Client: How does an antibody grip a patch that mixes exposed hydrophobic side chains with charges of both signs? My target is the POTRA domain of the cell division protein FtsQ from Thioalkalivibrio sp.

Target: LPIGSIQITGEPRHADTDAILERVRAHAPGFVGTDLEVLREELQAMPWVDAVQLRRRWPDTLEVHVTEP

Starting Fv: VH: EVQLVQSGAEVKKPGESLKISCQAFGYSSTSYAIEWIRQMPGQGLEWIGLIKLRRGKANYNENFKGQATLSADKSSSTAYLQWSSLKASDTAMYFCARPSGRPGYSEILHYWGQGTMVTVSS VL: DVVMTQTPLSLPVTPGEPASISCTSGQSLLYSSGNSYLHWYLQKPGQSPKLLIYKASNRVSGVPDRFSGSGSGTDFTLKISRVEAEDVGVYFCSQRLLNPVTFGQGTKLEIK

Folding the sequences together gives this model.
């Protein structure tokens, strides 16, 4: 089951949203099978990302809320 | 303009510890991460890790966990690299660096300190 | 860790001649956006590394247009169309797709 869409919220000014999307795709090949804790840790290791909240939104949307420093 | 200024060169003996600093200047410097890279003589670059100045959270290259400790003083926009129990093989130039923050390559290291030479010899 | 391999490691060049440096990554750096997360740095003698090219082919502002980057996926090239004396130093390729950041071994460019 693929992720149908990725929504980035939090209006990041500095974080490269394309880089966020690539990391999600690299670590989340499927909507159901993705370990959100692991993905959160990978995203929070980005230099411009202070915190990330991840939510599954039915039927196939992953919401990525980014808090920058 | 963003500028990173590092503490001076150090000469150490095996078994001693190291603490070197990197002070950031420029607008919004506490909003950025400071990253550490070392370069052993005649060799390439090794990424040690990063620290986010605002909350002091560090992420490490697994190869350096247990050896390197990153810390920050938010009030002075200063990052510190500590290295426990130095070995002769830890002789290197140690750089701090910061991501550009610019559209298109905001996470790519663009600003570098001048380096701190650390020599470990008996 | 993504292994980055550069060739050649030593590159003596006559001024005014072209130079070419290759970088190969141990895994693809190409992702769905079409970007390759491969970057080039120059470390001039006695200096810190300086970013030249980001995402395979994009020059940083202020970098002369005699420097060009190309390639995609796993194989990348940095070219200098006409080498000048100020171009002496060690060139590194680097990736930052995931941590840890990794670098090639470096290519030392020297004037013959």
């Amino acid at each position: 089951l693929p992720i149908g869409s990725i929504q980035i919220t939090g209006e990041p000014r500095h974080a490269d949203t394309d880089a966020i999307l690539e990391r999600v795709r690299a670590h989340a090949p499927g909507f159901v099978g993705t370990d959100l804790e692991v993905l959160r840790e990978e995203l929070q290791a980005m230099p411009w990302v202070d915190a990330v909240q991840l939510r599954r939104r039915w039927p196939d949307t992953l919401e990525v809320h980014v808090t920058e420093p | 303009e963003v500028q990173l200024v590092q503490s001076g060169a150090e000469v150490k003996k095996p078994g001693e510890s190291l603490k070197i600093s990197c002070q950031a200047f420029g607008y919004s410097s506490t909003s950025y991460a400071i990253e550490w890279i070392r370069q052993m003589p005649g060799q390439g670059l090794e990424w040690i890790g990063l620290i986010k100045l605002r909350r002091g959270k560090a992420n490490y290259n697994e190869n350096f966990k247990g050896q390197a400790t990153l810390s920050a003083d938010k009030s002075s926009s200063t990052a510190y690299l500590q290295w426990s129990s130095l070995k002769a093989s830890d002789t290197a130039m140690y750089f701090c660096a910061r991501p550009s923050g610019r559209p298109g390559y905001s996470e790519i290291l663009h600003y570098w300190g001048q380096g701190t030479m650390v020599t470990v010899s008996s | 860790d993504v292994v980055m391999t550069q060739t050649p490691l030593s590159l003596p060049v006559t001024p005014g001649e072209p130079a070419s440096i290759s970088c190969t990554s141990g895994q693809s750096l190409l992702y769905s956006s079409g970007n390759s997360y491969l970057h080039w740095y120059l470390q001039k003698p006695g200096q810190s590394p300086k970013l030249l090219i980001y995402k395979a082919s994009n020059r940083v502002s202020g970098v002369p247009d005699r420097f060009s980057g190309s390639g995609s996926g796993t194989d990348f090239t940095l070219k200098i169309s006409r080498v000048e004396a100020e171009d002496v130093g060690v060139y590194f390729c680097s990736q930052r797709l995931l941590n840890p950041v990794t670098f090639g071994q470096g290519t030392k460019l020297e004037i013959k």

Consultant: It has to cover the nonpolar surface while finding partners for the polar groups it shields from water. All structures and binding outcomes here are computed, not measured. HC and LC mark the binder's heavy and light chains, each numbered sequentially.

Initially, HC loops cover the target's Pro47 and Trp48, HC Lys52 hydrogen-bonds to its backbone, and LC loops meet its Asp16, Glu22 and Arg23. Each mutant is compared with the best design so far, the parent sequence.

Client: After HC Ser31→Arg and LC Tyr31→Phe, how well does the antibody bind?

Consultant: Probably better than before, and both mutations are kept. HC Ser31 rests against target Pro69, whereas arginine hydrogen-bonds to its backbone. LC Phe31, lacking tyrosine's hydroxyl, still contacts target Glu22 and adds Asp18. Either mutation could be responsible.

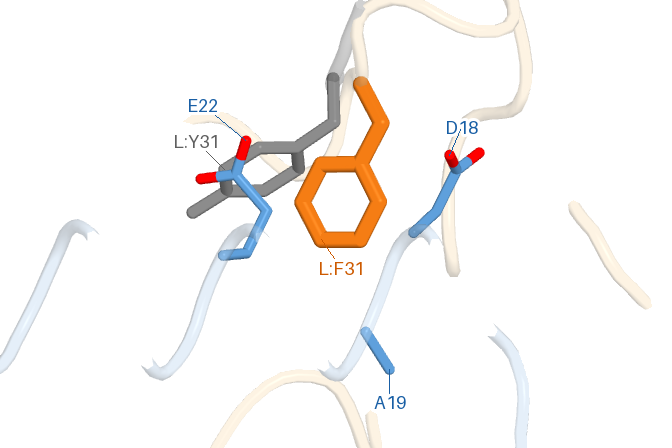
LC Tyr31→Phe near target Asp18, Ala19 and Glu22, with the old side chain gray, the new one orange and the target's residues blue. Here and below, any dashes link polar atoms that lie close in one sampled model; some don't hold up in repeat predictions, and the text doesn't count them.

Client: Might the HC Pro99→Asn mutant be expected to bind more poorly?

Consultant: No; it should bind better, and it becomes the parent sequence. Proline lies against target Pro47, while asparagine contacts Trp48 and hydrogen-bonds to it. Tryptophan's largely hydrophobic ring carries an NH, and a polar partner for it plausibly explains the gain.

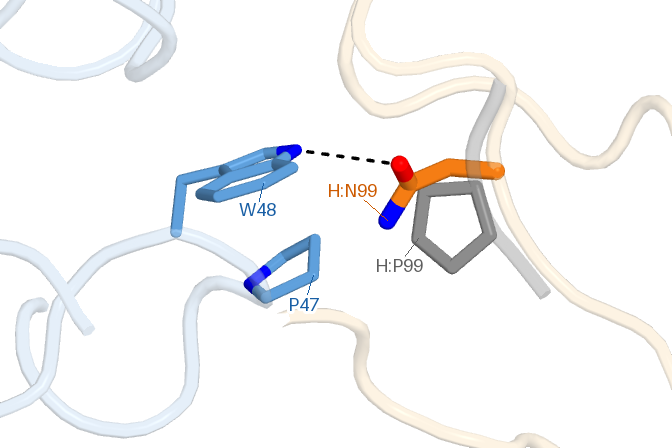
HC Pro99→Asn beside target Pro47 and Trp48.

Client: Does the mutant with HC Tyr105→Glu and LC Asn99→Trp bind more tightly or more loosely?

Consultant: More loosely, by prediction, so neither is kept. HC Glu105 grazes target His14, where tyrosine has no steady contact. LC Trp99 leans on target Ala45, which asparagine only brushes. HC Ser106 also loses its hydrogen bond to the target's His14 backbone, a possible cost that cannot be assigned to either mutation.

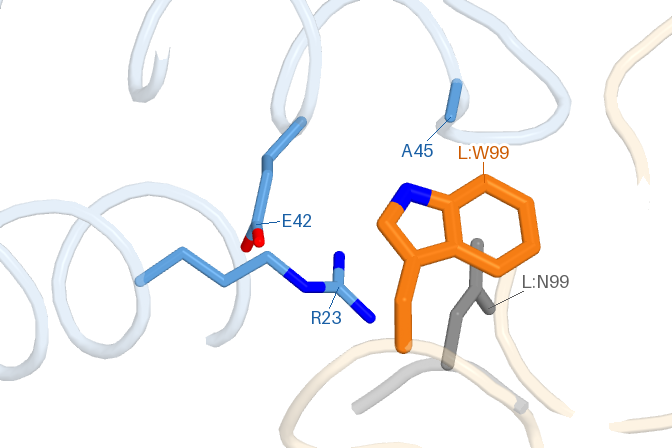
LC Asn99→Trp near target Arg23, Glu42 and Ala45.

Client: Do HC Arg55→Tyr and LC Ser32→Phe undermine what the parent sequence does well?

Consultant: Yes, predicted binding falls sharply, and the pair is dropped. In the parent sequence, HC Arg55 forms a salt bridge with target Asp50, and LC Ser32 hydrogen-bonds to target Glu22 through backbone and side chain. The mutant has no reliable modelled placement, but losing a charge and a hydroxyl that suit those carboxylates is a likely cause.

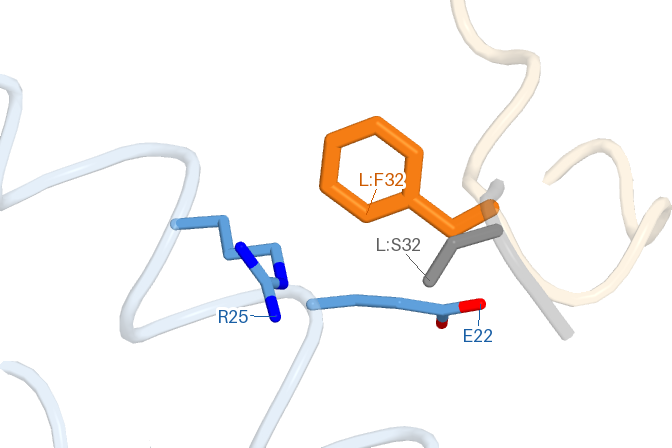
LC Ser32→Phe near target Glu22 and Arg25.

Client: Do HC Ser106→Gly, HC Glu107→Ala and LC Asn99→Trp do anything to binding at all?

Consultant: Yes, they are predicted to weaken it greatly, and the parent sequence stays. They remove HC Ser106's hydrogen bond to the target's His14 backbone, along with HC Glu107's bond to the Asp16 backbone and its contact with Pro47. How the mutant would sit is uncertain, so the tryptophan's part is unclear.

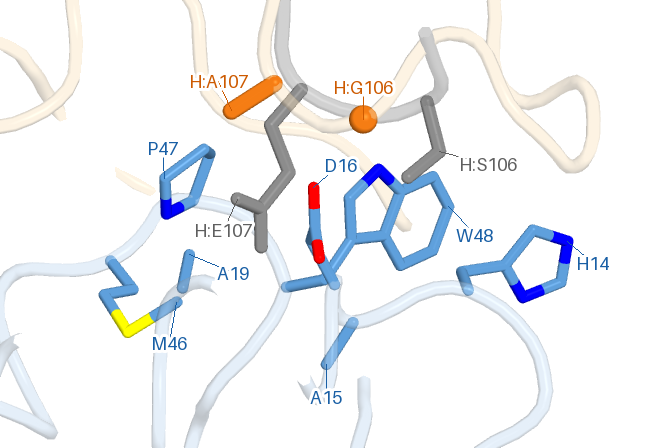
HC Ser106→Gly and Glu107→Ala overlaid on the parent pose, near target His14, Asp16, Pro47 and Trp48.

Client: Do HC Arg102→Glu, HC Ser106→Gly and LC Asn99→Trp render the binder less effective?

Consultant: Yes, it is expected to be less effective, so none is kept. HC residue 102 has no steady contact either way, and LC Trp99 makes firmer contact than asparagine with target Arg23 and Ala45. HC Gly106 loses serine's hydrogen bonds to target His14 and Trp48 and may loosen the loop, which could outweigh that packing.

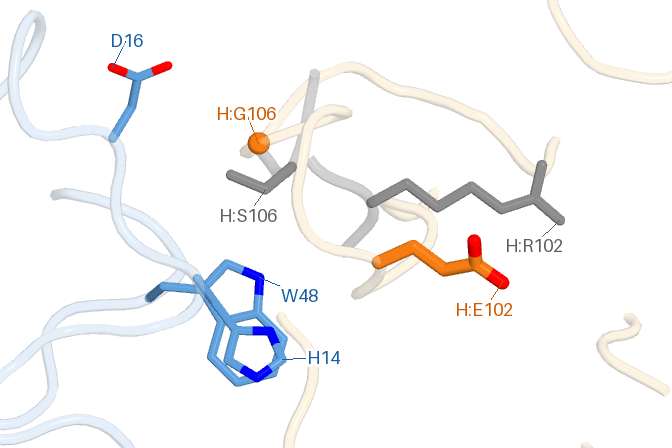
HC Ser106→Gly and Arg102→Glu with target His14, Asp16 and Trp48.

Client: After HC Arg55→Tyr alone, how well does it bind?

Consultant: Probably less well, so arginine stays. Tyrosine still touches target Asp50 but cannot form the salt bridge. This single mutation suggests that the position needs positive charge as well as contact.

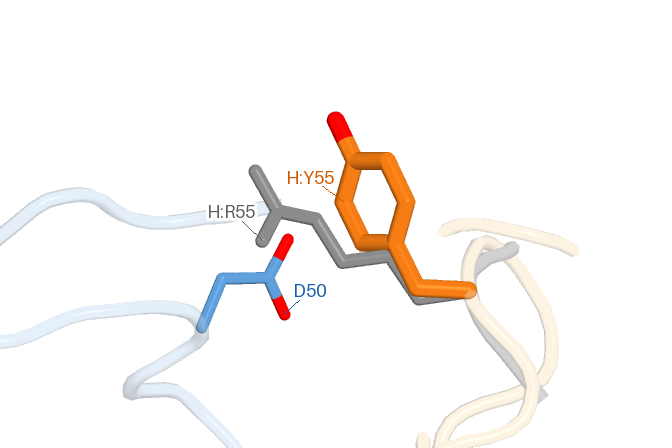
HC Arg55→Tyr beside target Asp50.

Client: Might HC Tyr32→Trp with LC Leu97→Ile bind more poorly?

Consultant: Yes, much poorer binding is expected, and both are discarded. Either ring at HC 32 meets target Trp48, but HC Asn99's hydrogen bond to that residue disappears. LC Ile97 touches target Glu22 and gives up leucine's backbone bond to Arg23. A larger ring or a branch nearer the backbone may displace these polar contacts.

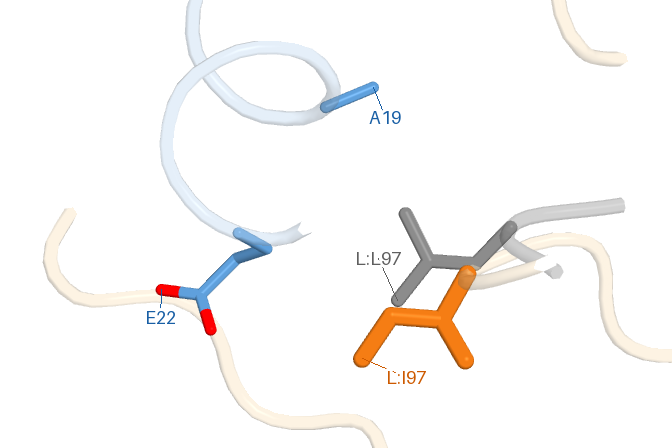
LC Leu97→Ile near target Ala19 and Glu22.

Client: Does HC Glu107→Ala alone bind more tightly or more loosely than the parent sequence?

Consultant: Far more loosely in the prediction, with no dependable binding arrangement, so glutamate stays. Although near the like charge of target Asp16, it hydrogen-bonds to that residue's backbone and lies against Pro47. Alanine presumably lacks the reach and polarity to replace it.

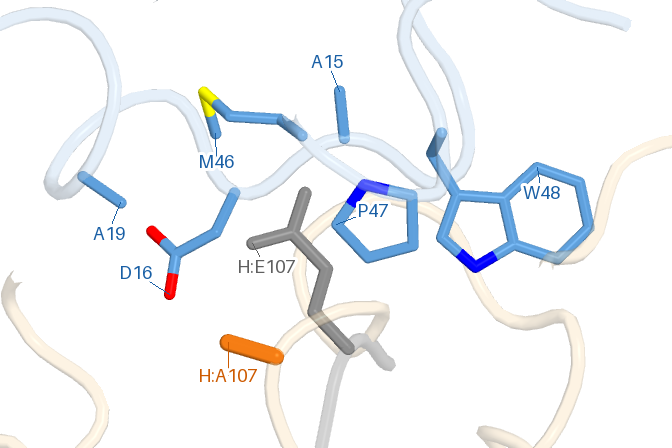
HC Glu107→Ala overlaid on the parent pose, near target Asp16, Pro47 and Trp48.

Client: Does HC Asn59→Asp together with HC Glu107→Ala undermine binding?

Consultant: Yes, severely, by prediction, and neither is adopted. HC Asn59 normally touches target Ala45, but no trustworthy complex shows what aspartate does. Removing HC Glu107 is already very damaging, and a new carboxylate elsewhere evidently fails to compensate.

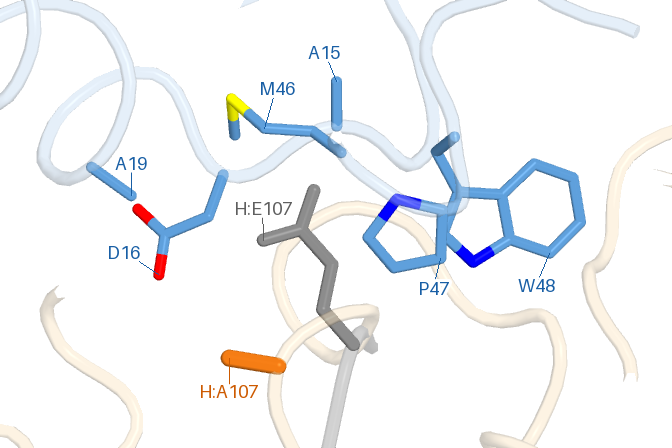
HC Glu107→Ala superimposed on the parent pose beside target Asp16, Ala19 and Pro47.

Client: Do LC Phe31→Tyr and LC Arg96→His do anything to binding?

Consultant: Yes, they probably weaken it, so the parent sequence stands. Histidine relieves the like-charge pairing of LC Arg96 with target Arg23 but makes only glancing contacts. The restored tyrosine meets target Asp18 as well as Glu22, while LC Ser32 loses its backbone bond to Glu22. That loss may matter, though neither mutation is isolated.

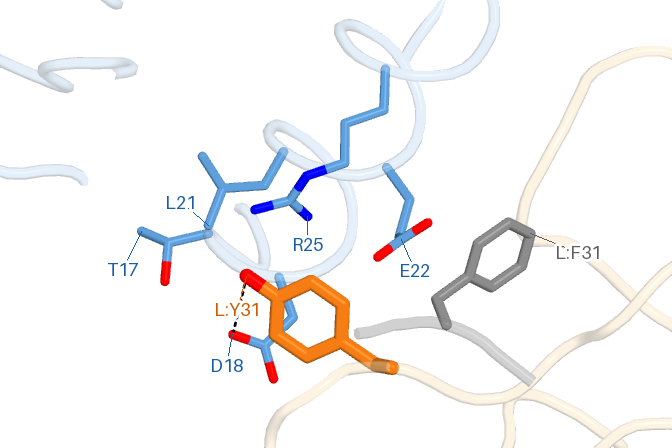
LC Phe31→Tyr near target Asp18, Leu21 and Glu22.

Client: Does HC Leu109→Phe render the binder less effective?

Consultant: No; it should be about equally effective, and leucine stays. Neither side chain makes steady contact with the target, which probably explains the tolerance.

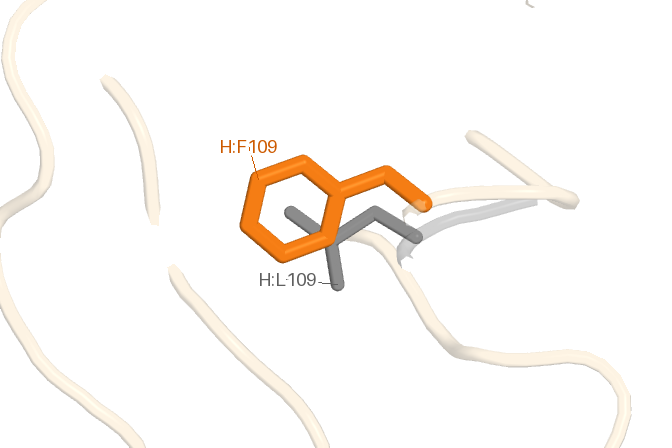
HC Leu109→Phe, with no target residue close enough to draw.

Client: After HC Leu53→Ile and HC Tyr105→Glu, how well does it bind?

Consultant: Probably better, and both join the parent sequence. Neither original residue has a steady contact, nor does the isoleucine, and HC Glu105 merely skims target Asp16. HC Glu107 gains contact with target Ala19, but salt bridges to target Glu41 and Asp16 are lost. These contacts do not readily explain the improvement.

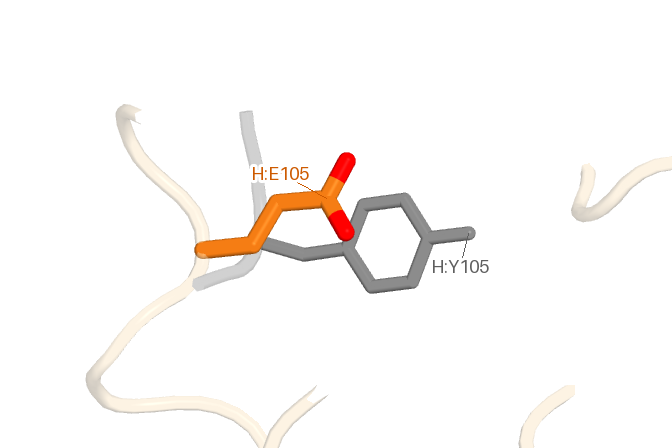
HC Tyr105→Glu, with no target residue near enough to show.

Client: Might LC Asn35→Ser with LC Asn99→Trp bind more poorly?

Consultant: Yes, far poorer binding is expected, so both are dropped. LC 35 has no steady contact in either form. LC Asn99 now hydrogen-bonds to target Arg23, and tryptophan trades that bond for packing against Arg23, Glu42 and Ala45. HC Glu107 also comes away from target Pro47. Either loss could contribute.

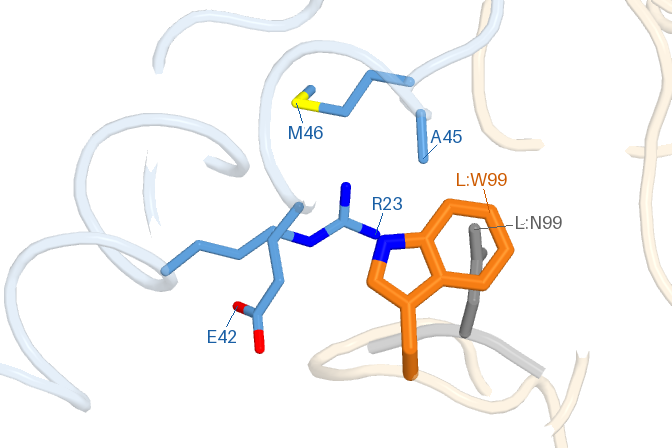
LC Asn99→Trp among target Arg23, Glu42, Ala45 and Met46.

Client: On this newer parent sequence, do HC Ser106→Gly, HC Glu107→Ala and LC Asn99→Trp tighten or loosen binding?

Consultant: They are predicted to loosen it greatly, leaving no credible pose, and are rejected. Here HC Ser106 bonds to the target's Asp16 backbone, while HC Glu107 forms a salt bridge with its Arg23. With LC Asn99 also replaced, that arginine would lose two polar partners.

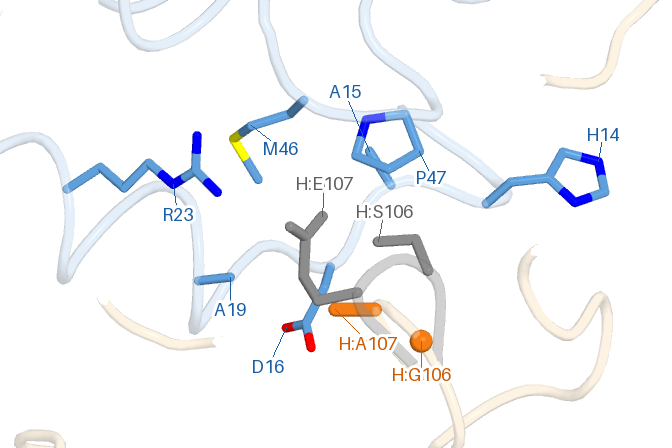
HC Ser106→Gly and Glu107→Ala overlaid on the parent pose, near target Asp16, Arg23 and Pro47.

Client: Do HC Glu107→Ala, HC Leu109→Phe and LC Asn99→Trp undermine the parent sequence?

Consultant: Yes, computed binding is far weaker, and none is retained. The mutant cannot be placed reliably. The same two partners of target Arg23 are gone, and keeping HC Ser106 is apparently not enough.

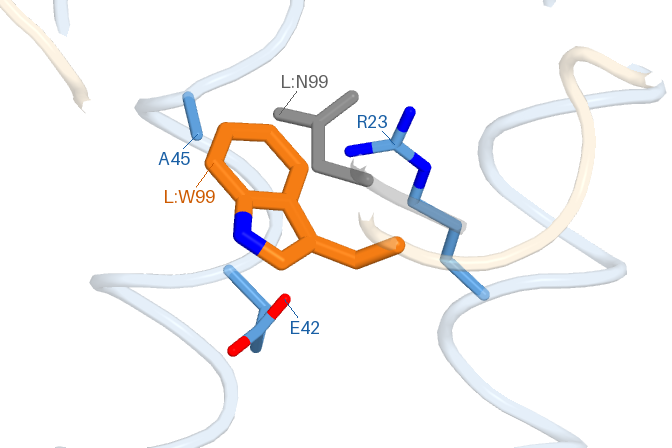
LC Asn99→Trp overlaid on the parent pose, near target Arg23, Glu42 and Ala45.

Client: Do HC Arg102→Glu, LC Asn99→Trp and LC Pro100→Thr do anything to binding?

Consultant: Yes, they should strengthen it, and all three are kept. LC Trp99 exchanges asparagine's bond to target Arg23 for packing against Glu42 and Ala45, while the backbones of LC Arg96 and Leu98 gain bonds to Arg23. HC 102 only brushes target His14 either way, and LC 100 has no steady contact. Removing proline may let the loop accommodate tryptophan, but no mutant tests that separately.

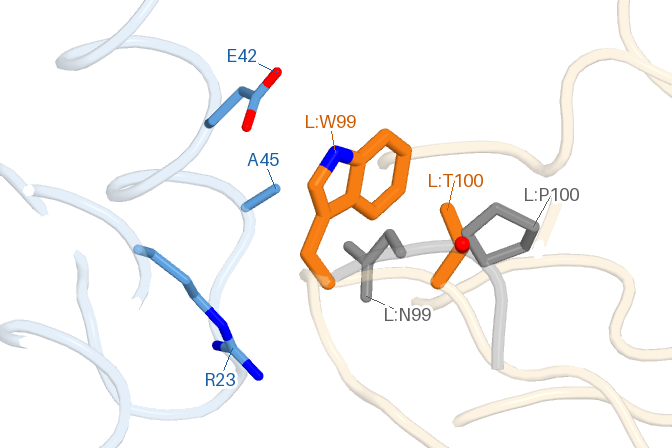
LC Asn99→Trp and Pro100→Thr with target Arg23, Glu42 and Ala45.

Client: Do HC Tyr32→Trp, LC Ser33→Phe and LC Leu98→Lys render the binder less effective?

Consultant: Yes, much less effective by prediction, so the parent sequence stays. HC Trp32 still meets target Trp48. LC Phe33 swaps serine's hydrogen bond to target Asp18 for contact with Leu21. LC Lys98 keeps the backbone bond to target Arg23 but loses leucine's packing and adds a positive charge nearby. Any of the three could contribute.

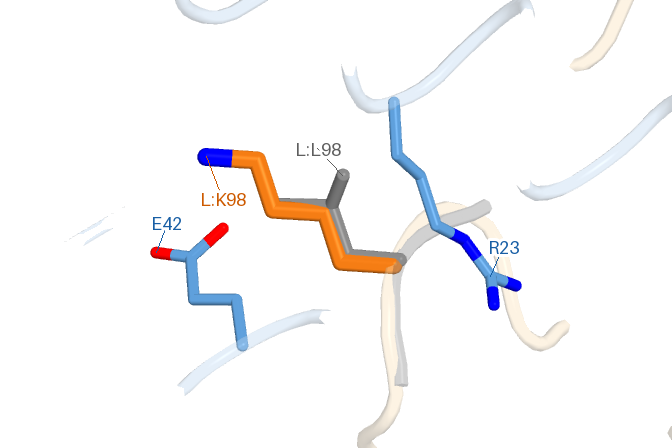
LC Leu98→Lys near target Arg23 and Glu42.

Client: Which design comes out best overall?

Consultant: The one carrying HC Ser31→Arg, Leu53→Ile, Pro99→Asn, Arg102→Glu and Tyr105→Glu, with LC Tyr31→Phe, Asn99→Trp and Pro100→Thr. It is predicted to bind far better than the start, with a confidently modelled interface.

Its sequence: VH: EVQLVQSGAEVKKPGESLKISCQAFGYSSTRYAIEWIRQMPGQGLEWIGLIKIRRGKANYNENFKGQATLSADKSSSTAYLQWSSLKASDTAMYFCARNSGEPGESEILHYWGQGTMVTVSS VL: DVVMTQTPLSLPVTPGEPASISCTSGQSLLFSSGNSYLHWYLQKPGQSPKLLIYKASNRVSGVPDRFSGSGSGTDFTLKISRVEAEDVGVYFCSQRLLWTVTFGQGTKLEIK

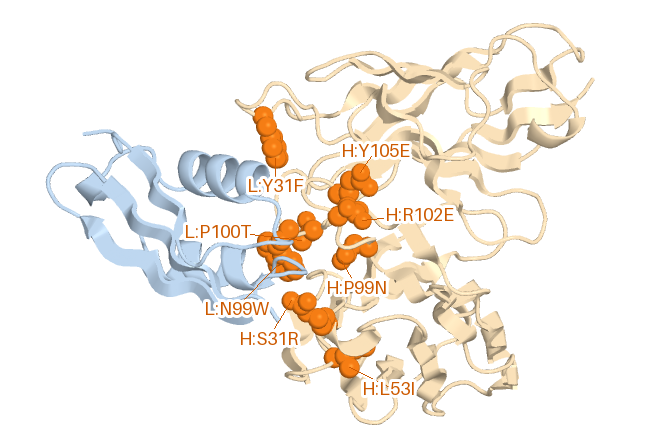
The final complex, with the target pale blue, the binder pale orange and side chains that differ from the start as orange spheres.

Client: So what does this target want from a binder?

Consultant: The predictions favor covering its Pro47 and Trp48 while satisfying the polar groups around them. Single mutations give the clearest support for three choices: glutamate at HC 107, reaching target Pro47 and Arg23; asparagine at HC 99, bonding to Trp48; and arginine at HC 55, pairing with Asp50.

The best model also has HC Lys52 and Arg31 bonding to target backbone, and small hydroxyl side chains at HC 106, LC 32 and LC 33. LC Phe31 lies against target Asp18, Ala19 and Glu22, and the LC 96–98 backbone holds target Arg23.

The predictions disfavor shortening HC Glu107 to alanine or trading HC Arg55's charge for a ring. Combined mutations also caution against replacing those serines with glycine or phenylalanine, or enlarging HC Tyr32. Tryptophan at LC 99 is favored only in the combination that includes LC Thr100, so extra bulk seems worthwhile only where the surrounding polar groups stay satisfied.